# Fitting a minibinder to the strand edge of a PqqD family protein

A phenylalanine sits on a strand at the center of this site, offering its backbone for hydrogen bonds and its ring for packing. Neighboring strands carry a tryptophan and several glutamates, and a nearby helix presents an arginine. The target is a PqqD family protein of the HPr-rel-A system from Nitrosomonas, possibly a single domain of it, and the binder is an 84-residue minibinder. Every structure and binding effect described here is computed, not measured.

Target sequence: MIWVNNLISGFDGIYWYPNSSLLRIEEWDGEFTVFQPESGKTHFLNEMGLRILTVLDRSPATLEAICQELSAYFSLQLDAQFPGQIIRTLQRYEALGLITRVKENE

Starting binder: KEIDKIFTDEEIKELLDKNGIDYDEVLSSLDPDNPDFDKNDAKLLRKLKKLILKDLGIDEDSVKDMELWREDGKIHAKIDIAEP

Folding the sequences together gives this model.
Amino acid sequence: MIWVNNLISGFDGIYWYPNSSLLRIEEWDGEFTVFQPESGKTHFLNEMGLRILTVLDRSPATLEAICQELSAYFSLQLDAQFPGQIIRTLQRYEALGLITRVKENE
Amino acid sequence: KEIDKIFTDEEIKELLDKNGIDYDEVLSSLDPDNPDFDKNDAKLLRKLKKLILKDLGIDEDSVKDMELWREDGKIHAKIDIAEP
Repeated sequence: MIWVNNLISGFDGIYWYPNSSLLRIEEWDGEFTVFQPESGKTHFLNEMGLRILTVLDRSPATLEAICQELSAYFSLQLDAQFPGQIIRTLQRYEALGLITRVKENE
Repeated sequence: KEIDKIFTDEEIKELLDKNGIDYDEVLSSLDPDNPDFDKNDAKLLRKLKKLILKDLGIDEDSVKDMELWREDGKIHAKIDIAEP
């Protein structure tokens, strides 16, 4: 478990914030659609992505907190690959303008 | 894997007409100034998503996320696909 957390520790002090006040989210028949007025883009996301946005909408969170919430929600074991999958999703959503990272300290 | 496709208005209108979907409603749902984006807009754009994926021969189950937007009179689709 310590070496699984090495990747998480690389993001210490970084909180992820949703841009949800600028988004329109609609769920229908198990599919999720997000309209982003600032860009004019409509995004179709999978369930993992919606859970990430839901976690962040409740409270800005670190990578560690997001991983803990998702592993609990999906009943997943923490392993070396799980944090990497979440990091890639967070990085993609940041690039899409759906979330923002903030470093709490210098 | 990421796929970028751009459709002319003619290509999208033809695709929508074949499936009984109103082109002007789709343009309205993609309007960046749409303050009232709701479930009906989402349903309509989901239909367009499925038609685009079918046209491109892309399995819906392989798609991690997809973006749709209109820019410069063209409809853009950016599709992120899970690799086997």

In the starting model, the binder's second strand pairs with the target's Thr42 and Phe44. Its third helix lies across the target's Glu26, Trp28 and Glu31, while its acidic residues gather around the target's Arg92. Each step is built on, and compared with, the parent sequence, meaning the best design so far.

## The second helix and the following loop

The substitution p.Leu30Ala is predicted to be severely damaging. The binder's Leu30, in its second helix, only grazes the target's Gly40 and Thr42, yet with alanine there the complex cannot be modelled reliably. So little contact hardly explains the loss. The leucine may instead support the binder's own fold, and it stays.

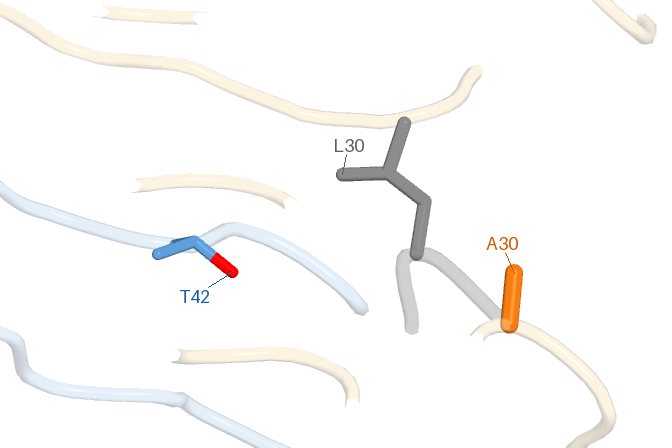
The p.Leu30Ala variant is laid onto the earlier pose near Thr42, with the old side chain gray, the new one orange and the target's residues blue. Dashes in these pictures mark polar contacts in a single prediction; the discussion ignores those that don't recur across predictions.

In the adjoining loop, p.Pro32Thr is expected to reduce affinity. Proline brushes the target's Phe35, Pro37 and Gly40, whereas threonine settles against Gly40. Elsewhere, the binder's Phe37 slips off the target's Glu26, and its Asp65 off the target's Leu45. Proline restricts the backbone, so replacing it may loosen the loop. The parent sequence is kept.

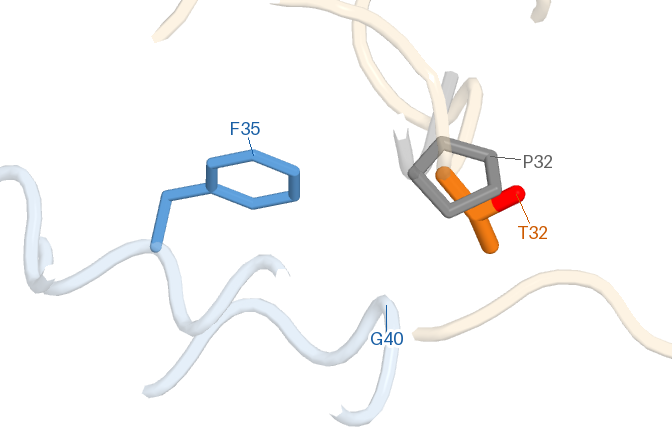
The p.Pro32Thr substitution is shown beside the target's Phe35 and Gly40.

## The third helix and the loop before it

The pair p.Leu45Thr/p.Lys49His, both in the third helix, gives a better predicted binder. The binder's Leu45 packs against the target's Thr42 and Phe44, and the smaller threonine keeps only Thr42. Histidine gives up the lysine's salt bridge to the target's Glu31, but hydrogen-bonds to Thr42 and lies against Thr42, His43 and Phe44. The binder's Ala42 also gains a backbone hydrogen bond to the target's Thr33, and its Arg46 reaches Phe44. The helix may be seated more snugly, though neither substitution can be credited alone. Both enter the parent sequence.

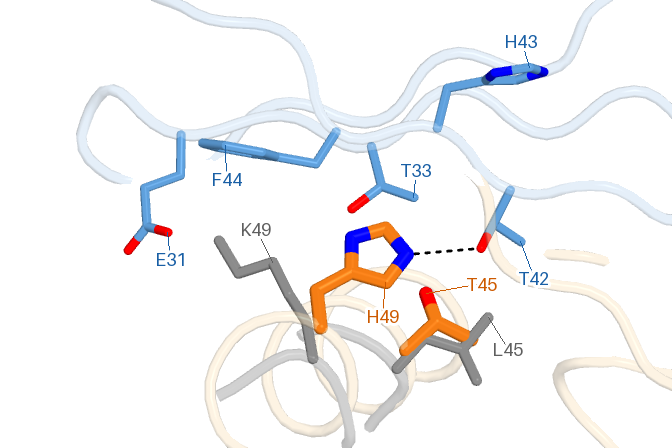
The p.Leu45Thr/p.Lys49His pair is shown with the target's Glu31, Thr33, Thr42, His43 and Phe44.

Back in the loop, p.Pro35Ile is predicted to be tolerated, with no real gain. Either residue hydrogen-bonds to the target's Arg24 through its backbone, which probably makes the side chain less important. The binder's His49 loses its packing on the target's Thr42 at no evident cost. Proline is retained.

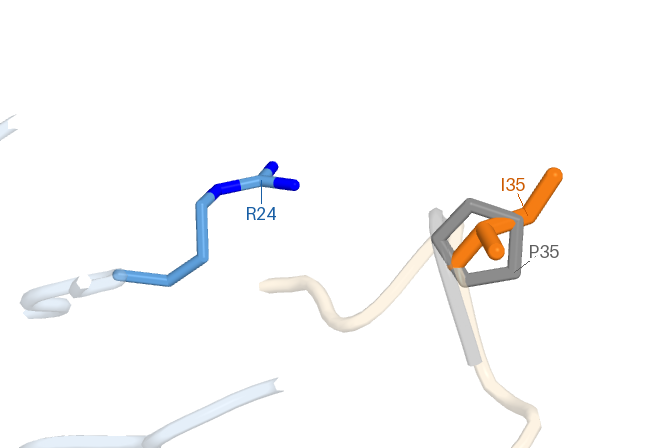
The p.Pro35Ile substitution is shown next to the target's Arg24.

Predicted binding is essentially unchanged by p.Lys50Arg. Lysine and arginine at this helix position both form a salt bridge with the target's Glu31, so one positive charge seems to serve as well as the other. The parent sequence keeps lysine.

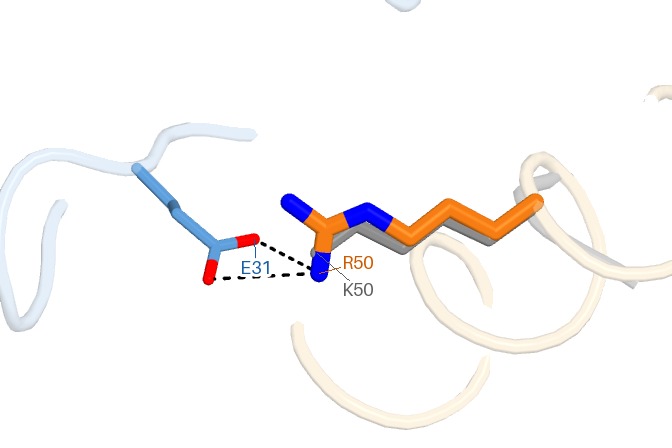
The p.Lys50Arg substitution is shown with the target's Glu31.

## Around the central strand

The combination p.Thr45Leu/p.Lys50Arg/p.Glu67Thr is predicted to be advantageous. The restored leucine again touches the target's Phe44 as well as Thr42, and Arg50 keeps the bridge to Glu31. On the binder's second strand, Thr67 trades the glutamate's salt bridge with the target's Lys41 for a hydrogen bond to His43, still packing against Lys41, His43 and Leu96. The hydrogen bonds gained with the earlier helix pair disappear, while the binder's Arg46 finds one to the backbone of the target's Phe32.

Threonine's branched side chain generally suits strands. Since p.Lys50Arg made little difference alone, positions 45 and 67 are the likelier sources of the gain, but their shares are unknown. All three substitutions are carried forward.

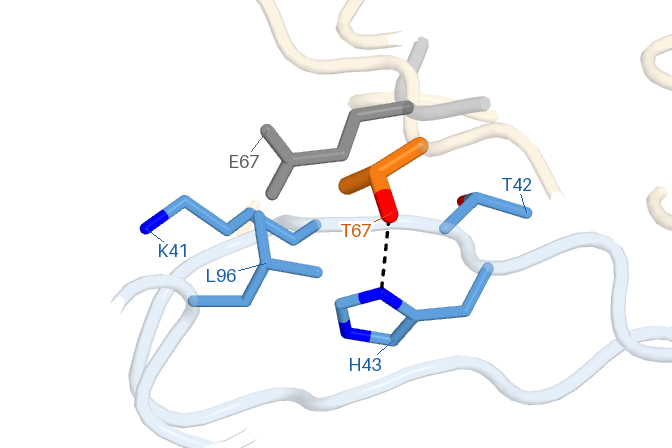
The p.Glu67Thr substitution is shown among the target's Lys41, Thr42, His43 and Leu96.

With p.Lys1Arg/p.Ala42Ile/p.Asp65Trp, the design is a far poorer predicted binder, and no dependable pose emerges. The binder's Lys1, in its first strand, has no lasting target contact. Its helical Ala42, however, fits against the target's Glu26 and Thr33, where isoleucine may be too bulky. On the second strand, Asp65 packs against the target's Leu45 and pairs with Arg92, and tryptophan replaces that charge with a large ring. Either could disrupt the interface, and this step cannot separate them. The set is dropped.

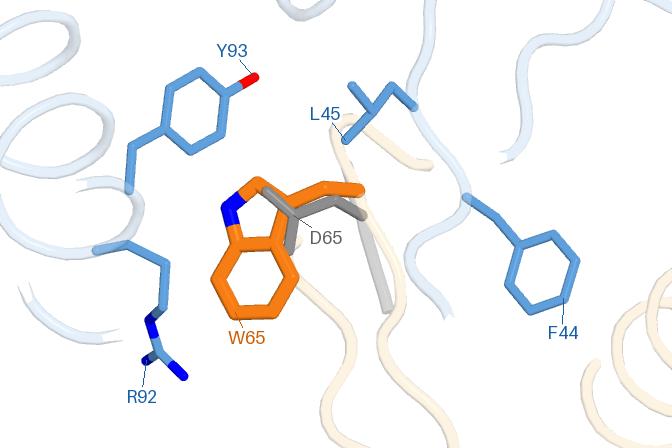
The p.Asp65Trp substitution is shown near the target's Phe44, Leu45, Arg92 and Tyr93.

On its own, p.His49Arg is expected to enhance affinity. Both side chains reach from the binder's third helix to the target's Phe44. Arginine's flat, charged tip can lie favorably over an aromatic ring, which may be the advantage. The contacts themselves do not explain the gain: the binder's Arg50 loses its bridge to the target's Glu31, and Arg46 loses its Glu31 packing and its bond to the Phe32 backbone. Arg49 joins the parent sequence.

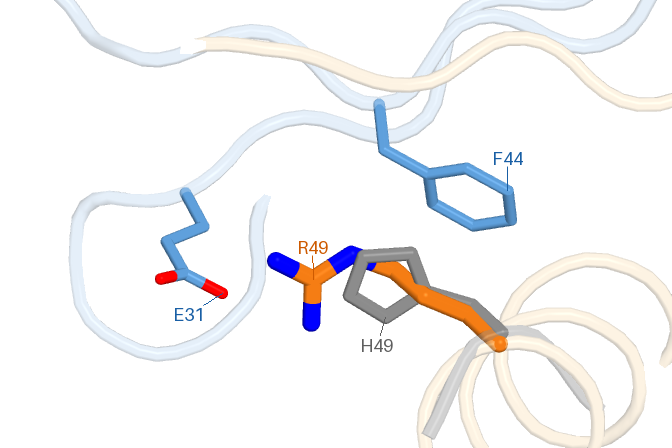
The p.His49Arg substitution is shown with the target's Glu31 and Phe44.

The triple substitution p.Asp4Glu/p.Glu60Asp/p.Thr67Glu is expected to reduce affinity sharply. Binder positions 4 and 60, in the first strand and a loop, make no steady target contact before or after. Glu67 regains the salt bridge to the target's Lys41 but gives up the His43 hydrogen bond and the packing on Lys41 and Leu96. The binder's Arg46 also leaves the target's Trp28, although its Lys39 gains a bridge to Glu26. Together with the earlier threonine result, this suggests that position 67 prefers a compact polar residue, but the other substitutions could contribute. None is kept.

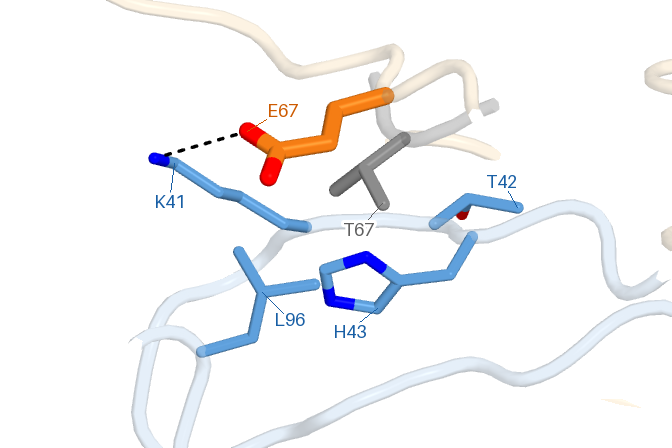
The p.Thr67Glu substitution is shown with the target's Lys41, Thr42, His43 and Leu96.

## The target's helix and the strands facing it

On the binder's third strand, p.Asp80Asn is predicted to be damaging. Aspartate forms a salt bridge with the target's Arg88 and packs against Arg92, while the similarly shaped but neutral asparagine keeps only the packing. The binder's Arg46 also loses its bridge to the target's Glu31. A negative charge plausibly suits this arginine-rich surface, and Asp80 remains.

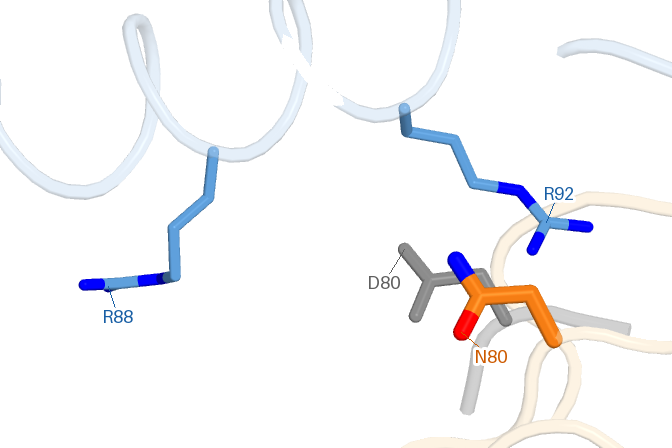
The p.Asp80Asn substitution is shown beside the target's Arg88 and Arg92.

A much poorer predicted binder results from p.Met66Trp. This second-strand position pairs backbone to backbone with the target's Phe44 and packs against it, whether it holds methionine or tryptophan. The binder's Asp80 loses its bridge to the target's Arg88 and its Arg49 gains one to Glu31, which hardly accounts for so large a drop. The rigid ring may strain a space that flexible methionine fills easily. Methionine stays.

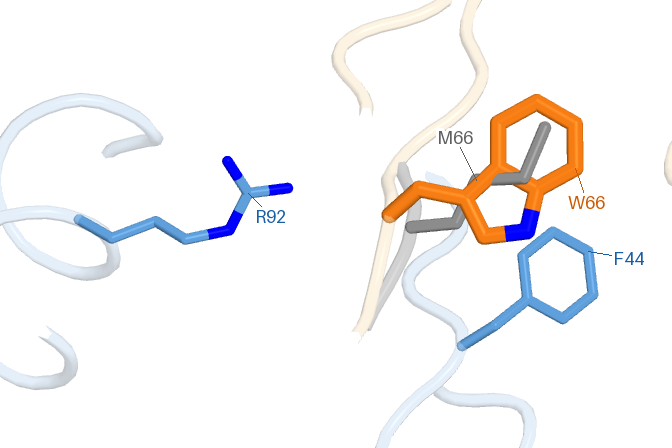
The p.Met66Trp substitution is shown with the target's Phe44 and Arg92.

In the binder's first strand, p.Glu2Gln is predicted to be tolerated. Glutamine keeps the packing against the target's Arg92 but loses the salt bridge, perhaps cheaply because the binder's Asp65 also pairs with that arginine. The Asp80 bridge to Arg88 vanishes here too, so its loss alone is unlikely to explain the previous two outcomes. The parent sequence is unchanged.

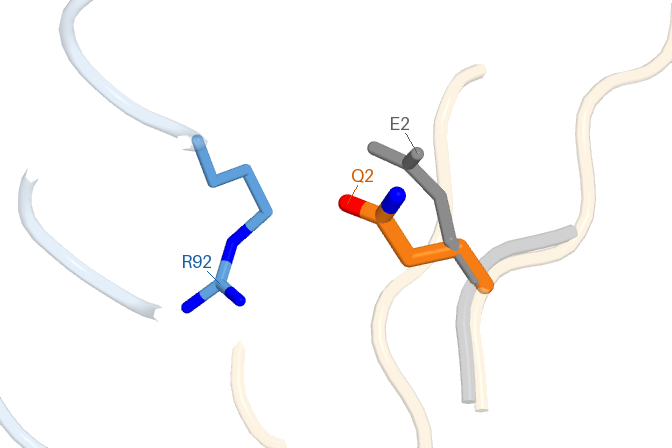
The p.Glu2Gln substitution is shown against the target's Arg92.

## The patch around the target's Glu26 and Trp28

The substitution p.Lys39Arg is predicted to be advantageous. In the binder's third helix, lysine merely rests against the target's Glu26. Arginine forms a salt bridge with Glu26, hydrogen-bonds to the backbone of Glu27 and packs against Trp28 as well. Its broad guanidinium group can serve several partners at once, which probably explains the gain. The binder's Phe37 also picks up a backbone hydrogen bond to the target's Arg24, while the Asp80 bridge to Arg88 lapses. Arg39 is carried forward.

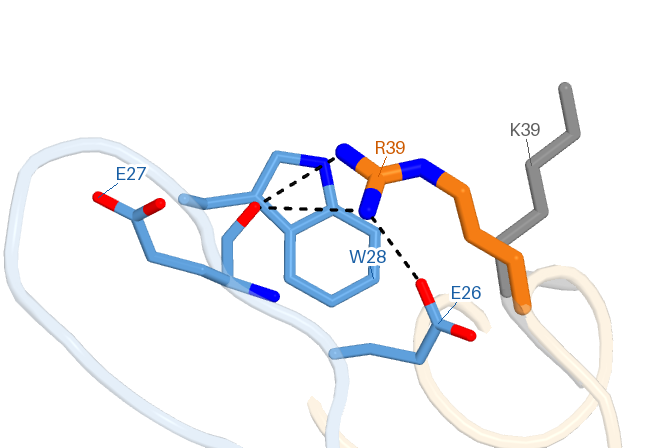
The p.Lys39Arg substitution is shown with the target's Glu26, Glu27 and Trp28.

At the same position, p.Arg39Tyr is expected to reduce affinity. Tyrosine scarcely reaches the target's Glu26, and the salt bridge, the Glu27 hydrogen bond and the Trp28 packing all go, as does the new bond to Arg24. This patch appears to favor arginine's reach and charge over a neutral ring, so Arg39 is retained.

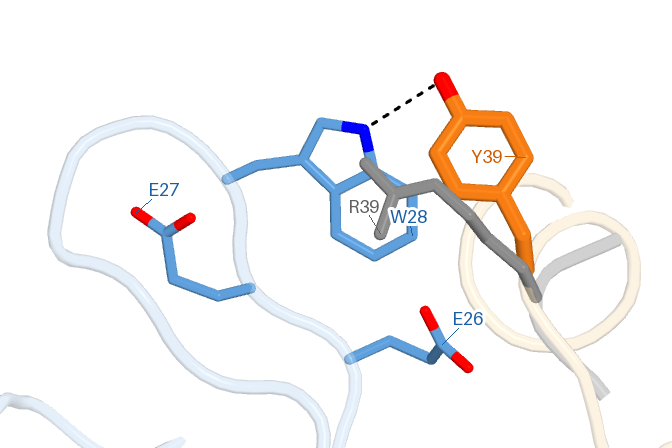
The p.Arg39Tyr substitution is shown facing the target's Glu26, Glu27 and Trp28.

## The loop and the binder's sheet

The pair p.Asp36Gly/p.Met66Lys makes a poorer predicted binder. In the binder's loop, aspartate and glycine alike only skim the target's Arg24. Lys66 preserves methionine's backbone pairing and packing with the target's Phe44, so the contacts offer no explanation. Glycine may make the loop too flexible, or lysine's charge may sit poorly in a hydrophobic spot. Neither is adopted.

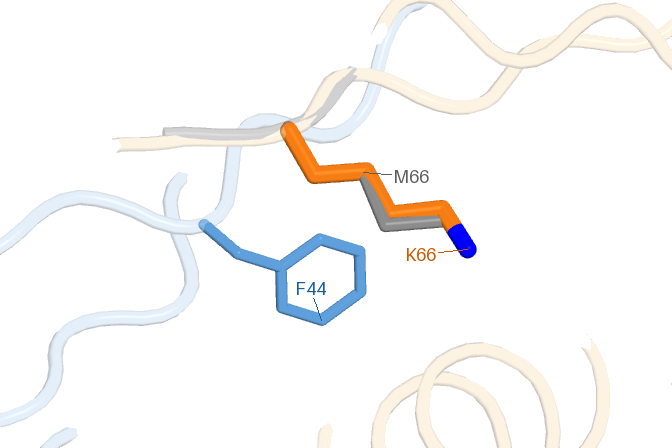
The p.Met66Lys substitution is shown against the target's Phe44.

On the binder's third strand, p.Lys78Asp leaves predicted affinity about where it was. Lysine packs against the target's Leu96 and makes a backbone hydrogen bond to Arg92, and aspartate exchanges these for a salt bridge with Arg92. The binder's Thr67 also loses touch with Leu96, and its Asp65 with the target's Leu45. Better charge pairing may be offset by lost packing, and lysine stays.

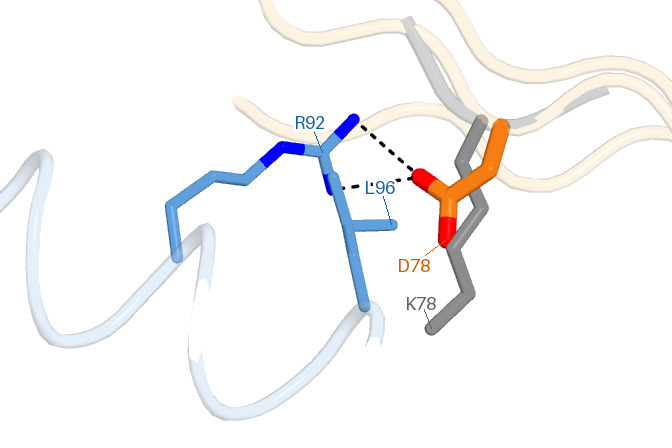
The p.Lys78Asp substitution is shown with the target's Arg92 and Leu96.

## What this target wants

The best design overall is the one produced by the p.Lys39Arg step. It differs from the start by p.Lys39Arg/p.Lys49Arg/p.Lys50Arg/p.Glu67Thr and is a far better predicted binder, with a confidently modelled interface.

Final binder: KEIDKIFTDEEIKELLDKNGIDYDEVLSSLDPDNPDFDRNDAKLLRKLRRLILKDLGIDEDSVKDMTLWREDGKIHAKIDIAEP

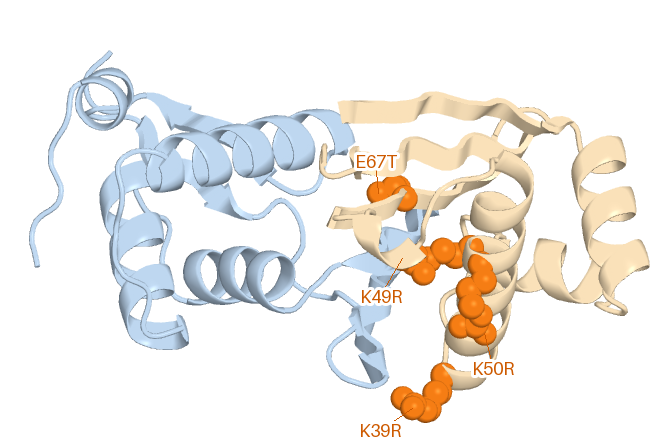
The whole final complex is shown with the target pale blue, the binder pale orange and the side chains that differ from the start as orange spheres.

The predictions favor a binder strand that pairs with the target's Thr42 and Phe44 through positions 66 and 68. Flexible, hydrophobic methionine suits position 66, and compact, polar threonine appears to suit position 67, beside the target's His43 and Leu96.

Along the third helix, they favor arginine at position 39 for the target's Glu26 and Trp28, and at position 49 against Phe44. The binder's Arg46 links the target's Trp28, Glu31 and Phe44, and a small Ala42 fits close to Thr33. Facing the target's Arg92, the preferred design keeps acidic Asp65 and Asp80, while binder positions 2 and 78 are more forgiving.

The models argue against aromatic rings at binder positions 39 and 66, against neutralizing Asp80, and, less certainly, against added bulk at 42 or 65. They also favor keeping Leu30 and Pro32, which hardly touch the target but may hold the binder in shape.